Q: A glutamate on a helix of the target, a DUF2203 family protein from Chloroflexota, sits amid the site for a 75-residue minibinder. What are the sequences?

Target: MERRQFTLDEANALVPWLEETFQRLANMRREQTDAQSRLDELLEHRGSNGSSSSNETMQQAQGNVDRLARLMEEGFQDILAEGIIVRDVATGLVDFPSQREGREVFLCWIRGEEPIDFWHETNRGFAHRQPL

Starting binder: GSKEFDYDVIRIYDLEIYFRAGGEERVKAFQILVFVNSEEEERRKLLRYVKKHISRVKRAYGVSEVSYKLVRLEQ

The predicted pose of the binder on its target:
Amino acid sequence: MERRQFTLDEANALVPWLEETFQRLANMRREQTDAQSRLDELLEHRGSNGSSSSNETMQQAQGNVDRLARLMEEGFQDILAEGIIVRDVATGLVDFPSQREGREVFLCWIRGEEPIDFWHETNRGFAHRQPL
Amino acid sequence: GSKEFDYDVIRIYDLEIYFRAGGEERVKAFQILVFVNSEEEERRKLLRYVKKHISRVKRAYGVSEVSYKLVRLEQ
Repeated sequence: MERRQFTLDEANALVPWLEETFQRLANMRREQTDAQSRLDELLEHRGSNGSSSSNETMQQAQGNVDRLARLMEEGFQDILAEGIIVRDVATGLVDFPSQREGREVFLCWIRGEEPIDFWHETNRGFAHRQPL
Repeated sequence: GSKEFDYDVIRIYDLEIYFRAGGEERVKAFQILVFVNSEEEERRKLLRYVKKHISRVKRAYGVSEVSYKLVRLEQ
């Protein structure tokens, strides 16, 4: 299995960007949740009021949901494009492929940690991570 | 667990692309992440990303044929 290999320094250099990126994604998710709630409310009342103003408001709410979904997906694609493995979107858990004593391991980072202090074997996960 | 991201909205897949280059069997791994609004949209996005990765592998290694495996990650 071939993928980009990070040194600890390379991975640590990306941590501030990861924190900023996950914060931006979280903000977009909250905004999208609000837009979805608004759309759901409007759709519940559609059958009793089909005015032009109501239809335009539903179109705007739907457009916001779609736009935010696209922007969030692009943000995650930026993370994946670096060769970073996303393990858990909700907690912001990622792995960086790396080398340790001649074999591949994962440097393990979760949102809120700085610097990267943990690693685990490629067949293990967060629960089995070890200090560097 | 954060309520900021609902797992039912986001799907993550492992993509493994298998090919032969330089006399060796090779496997390149990628991750695909898609937002799920419907099964039709999900399938369309997956196909687009898979094709993109396949094209990149073919170009990078000068190969004309690949096979692949796509597996949804459980979270």

A: That glutamate is E73. Every structure and binding effect here is predicted, not measured. Each candidate is compared with the template, the best design so far, and replaces it only by improving on it.

Q: Binder loop residue D8 has no steady target contact. Which way does D8P move predicted binding?

A: Upward, so it becomes the template. The pose shifts, P8 meets target V65, and binder Y7 reaches target Q36. Proline may stiffen the loop helpfully.

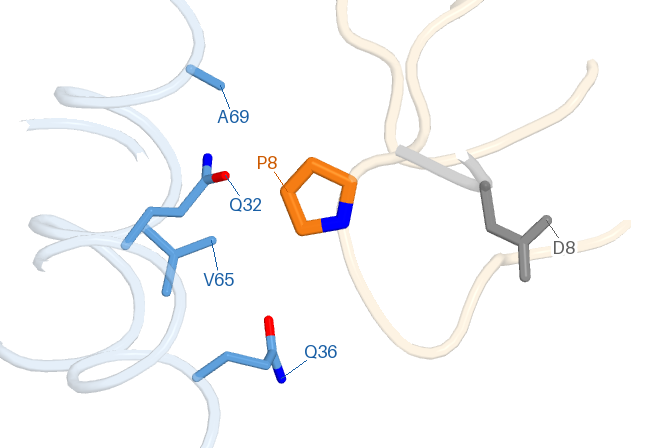
D8P near target Q32, Q36, V65 and A69, with the old side chain gray, the new orange and the target blue. Here and below, any dashes link polar atoms that lie close in one sampled model; some don't hold up in repeat predictions, and the text doesn't count them.

Q: Binder helix residue K45 forms a salt bridge with target E73. Does K45R strengthen predicted binding?

A: No, it stays about the same. Arginine keeps the bridge but approaches positive target R70, which also pairs with binder E41. These effects may cancel.

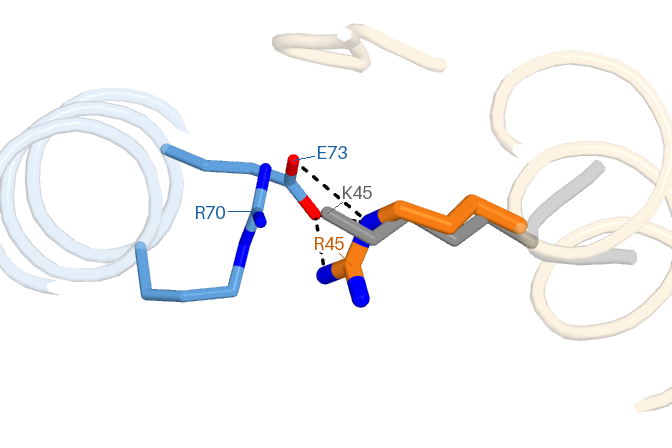
K45R with target R70 and E73.

Q: Binder strand residue V27 touches target M1 and bonds backbone to backbone with E2, while binder loop residue N37 hydrogen-bonds to target D66. What would you expect from V27A with N37K?

A: Probably stronger binding, and both edits carry forward. A27 keeps those contacts, K37 forms a salt bridge with D66, and binder Y18 reaches M1. Charge pairing may help, but neither edit is isolated.

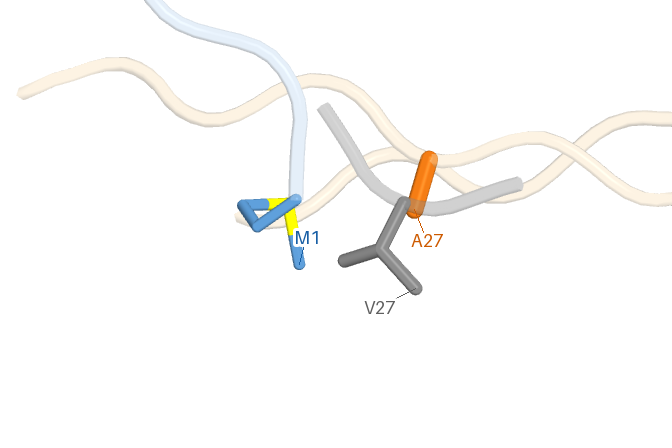
V27A with target M1.

Q: Binder helix residue R48 grazes target E73. What is the expected outcome of R48I?

A: Probably unchanged binding. Isoleucine makes no steady contact, suggesting this arginine contributes little.

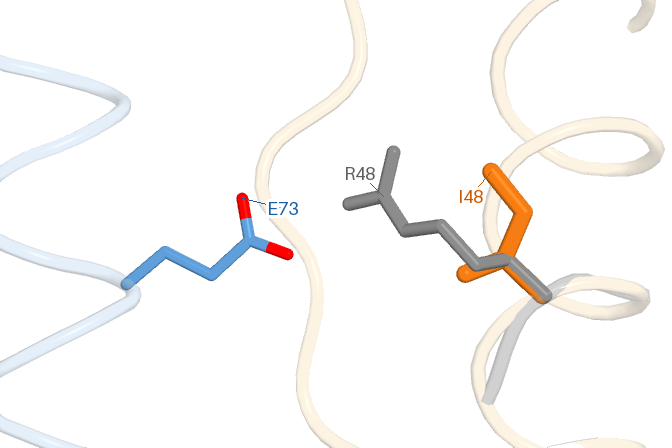
R48I with target E73.

Q: Binder strand residue I32 brushes target L80. Is I32V predicted to bind more strongly or more weakly?

A: More weakly. Valine still brushes L80, so the contacts don't explain it.

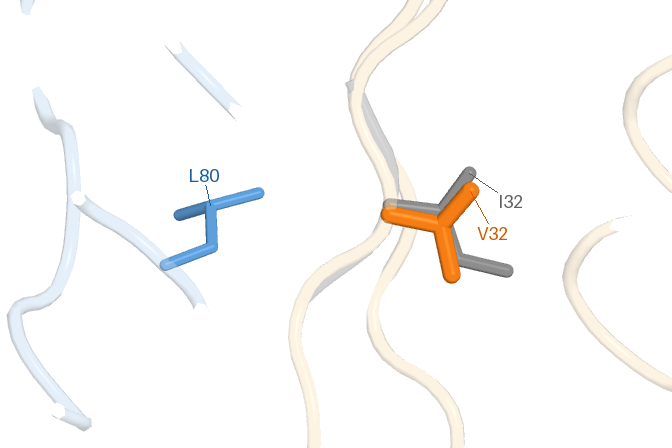
I32V with target L80.

Q: Binder loop residue D6 skims target Q36. In which direction does D6L take predicted binding?

A: Neither. Leucine also skims Q36, perhaps too lightly for its chemistry to matter.

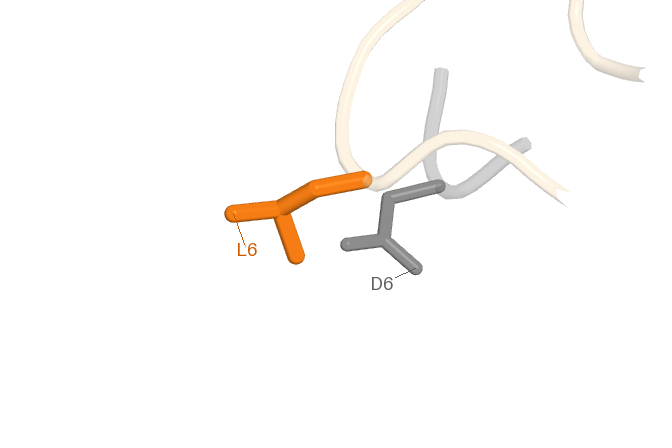
D6L, with no target residue close enough to draw.

Q: Binder helix residue Y49 hydrogen-bonds to target E73 and rests against it and Q77. Does Y49Q strengthen predicted binding?

A: No, it gets much weaker. Glutamine loses E73 and only grazes Q77. It probably lacks tyrosine's reach and broad ring surface.

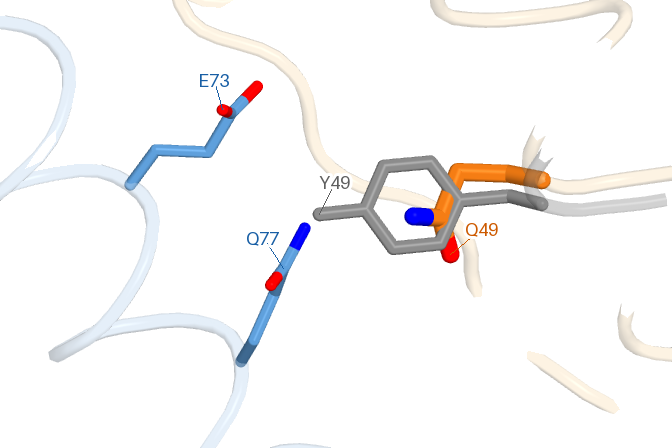
Y49Q with target E73 and Q77.

Q: On the binder strand, A27 meets target M1 and E2, and V34 lies against target E73. What should A27Y with V34D do?

A: Probably weaken binding greatly, and the model cannot place this binder reliably. Tyrosine might crowd the target's N-terminus, or aspartate might repel E73, but both are guesses.

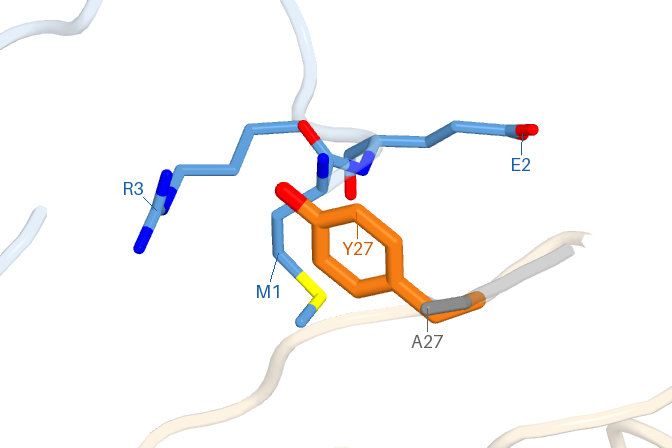
A27Y laid onto the earlier pose, with target M1, E2 and R3.

Q: Binder strand residue R26 forms a salt bridge with target E2. What outcome is expected for R26K?

A: Probably diminished binding. Lysine keeps the charge but hardly reaches E2, suggesting that arginine's length and broad tip matter.

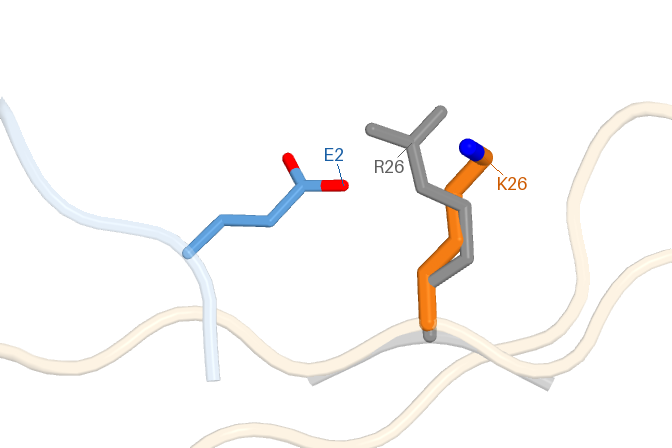
R26K with target E2.

Q: Binder strand residue A29 nestles against target M1 and R3 and bonds to E2's backbone. Stronger or weaker with A29R?

A: Much weaker, by prediction. The backbone bond survives, but the M1 contact goes and arginine lies beside positive R3. Repulsion and crowding are both plausible.

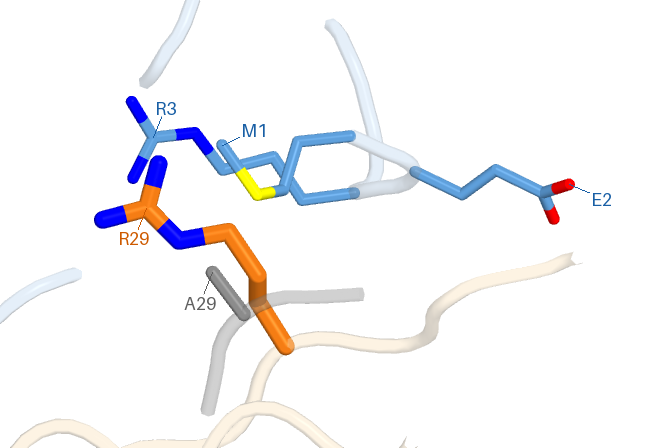
A29R with target M1, E2 and R3.

Q: Binder strand residue E16 touches target M1, and binder K37 pairs with target D66. Which way does predicted binding go for E16L with K37T?

A: Sharply downward. L16 still touches M1, while T37 has no steady contact. The lost salt bridge may matter, but either edit could be responsible.

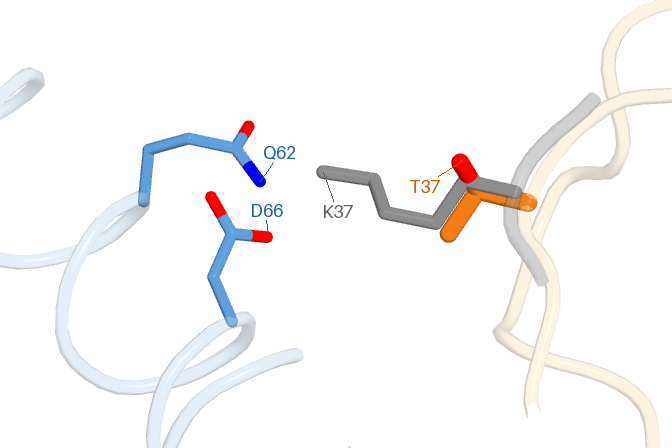
K37T with target Q62 and D66.

Q: Does E16R, alone at that position against target M1, strengthen predicted binding?

A: No, it gets much weaker. R16 still touches M1, but binder Y18 loses M1 and binder A29 loses E2 and R3. A positive charge may unsettle the target's N-terminus, which has positive groups of its own.

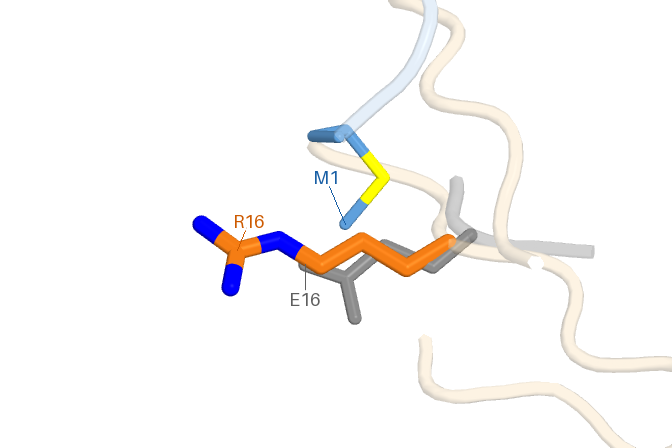
E16R with target M1.

Q: Binder K45 still bridges to target E73. What would you expect of K45R now that the template carries A27 and K37?

A: Probably much weaker binding. Arginine again keeps the bridge and approaches target R70, but the pose shifts, and binder Y7, P8 and Y18 lose contacts. An edit's effect evidently can depend on its background.

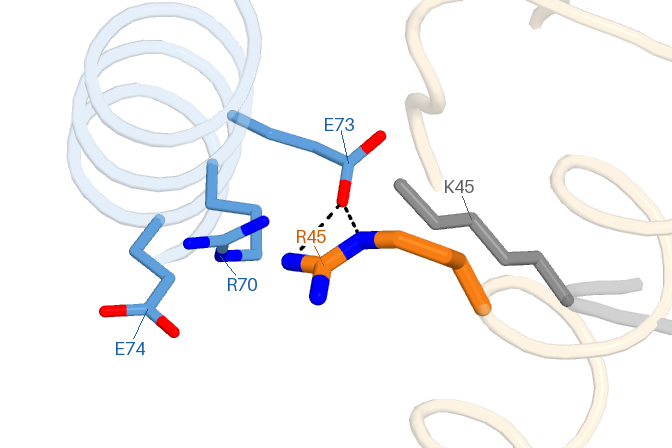
K45R with target R70, E73 and E74.

Q: What is the expected outcome of R26A, at the binder's salt bridge to target E2?

A: Probably diminished binding. Alanine makes no steady contact, and binder A29 loses its backbone bond to E2. As with lysine, losing the bridge is the likely cost.

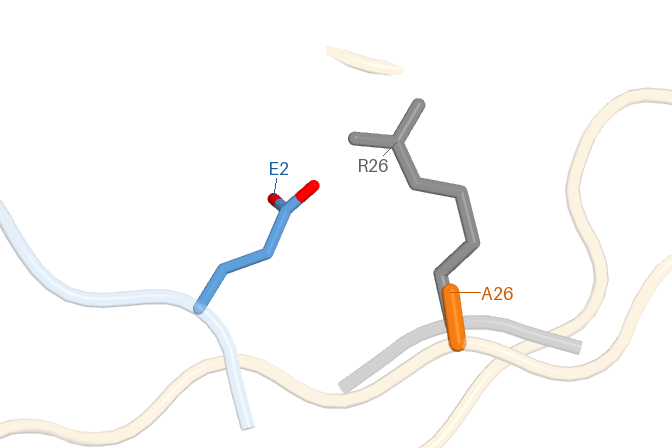
R26A with target E2.

Q: Binder loop residue Y7 leans on target Q36, and binder K37 pairs with target D66. Stronger or weaker for Y7D with K37D?

A: Much weaker, the model predicts. D7 gains a salt bridge with target R29, but D37 faces negative D66. That repulsion or the lost tyrosine ring could outweigh the gain.

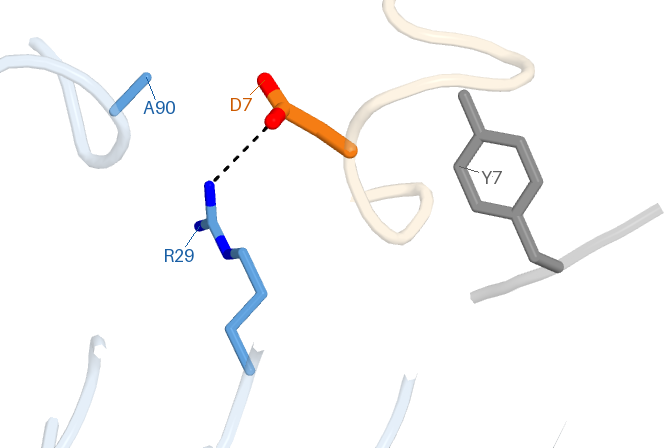
Y7D with target R29 and A90.

Q: Binder strand residue F35 covers target A69, M72, E73 and F76, and its backbone hydrogen-bonds to E73. Which way does F35I send predicted binding?

A: Upward, making it the template. Isoleucine gives up F76 but keeps the rest. Binder P8 leaves target V65 for Q32, Q36 and a backbone hydrogen bond to target R29, although binder A29 loses its bond to E2. The smaller side chain may let the binder settle more favorably.

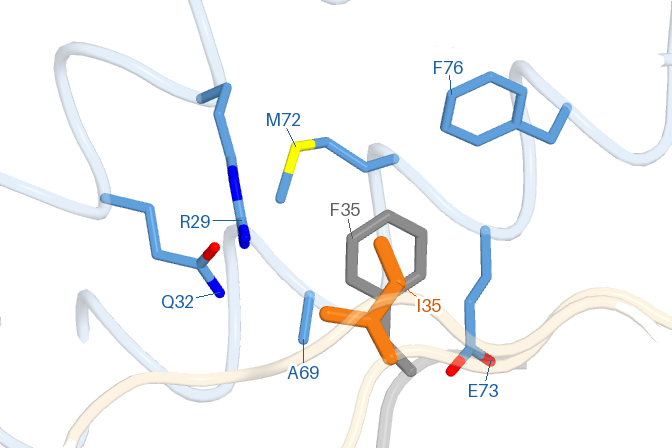
F35I with target R29, Q32, A69, M72, E73 and F76.

Q: Binder strand residue Y18 grazes target M1, and binder I35 rests on target A69, M72 and E73. Does Y18F with I35R strengthen predicted binding?

A: No, it stays about the same. F18 has no steady contact, and R35 forms a salt bridge with E73. The pose shifts and P8 trades its recent contacts for target A69, so gains may balance losses.

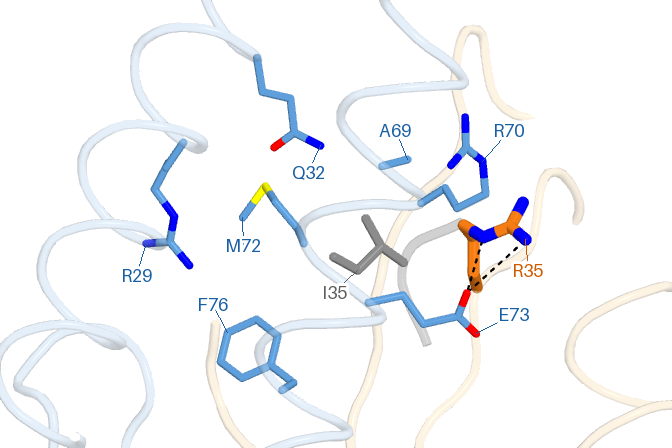
I35R with target R29, Q32, A69, R70, M72, E73 and F76.

Q: Binder D6 now skims target Q36 and D40. What would you expect from D6P?

A: Probably nothing. Proline skims the same residues, again suggesting a tolerant position.

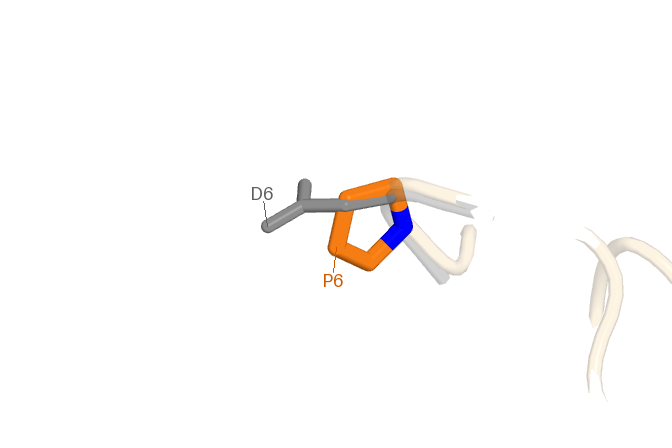
D6P, with no target residue close enough to draw.

Q: Which design is best overall?

A: The template carrying D8P, V27A, N37K and F35I. It is predicted to bind far better than the start, with a confidently modelled interface. Its K37 now hydrogen-bonds to target Q36 rather than pairing with D66.

Final binder: GSKEFDYPVIRIYDLEIYFRAGGEERAKAFQILVIVKSEEEERRKLLRYVKKHISRVKRAYGVSEVSYKLVRLEQ

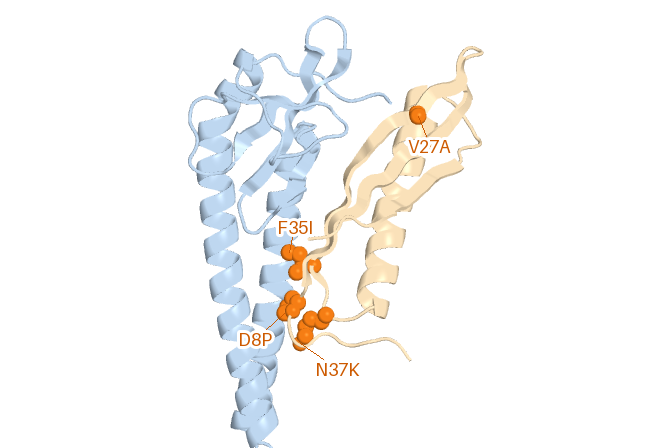
The final complex, with the target pale blue, the binder pale orange and the changed side chains as orange spheres.

Q: What does this target want from a binder?

A: Around target E73, the predictions favor binder Y49 for its hydrogen bond and ring, K45 for a salt bridge that stays clear of target R70, and compact, hydrophobic I35 against target A69 and M72. Binder L33 and Q31 extend the interface over target F76, L80 and I85, though neither is varied here.

At the target's N-terminus, they favor a binder strand running alongside, with R26 reaching E2, small residues at 27 and 29, and E16 beside M1. Elsewhere in the binder they favor proline at 8, isoleucine over valine at 32 and, less certainly, lysine at 37. Positions 6 and 48 appear tolerant.

They argue against shortening binder R26 or Y49 and against arginine at binder 16, 29 or 45. Bulk at 27 and acids at 34 or 37 are also suspect, though these appear only in paired edits.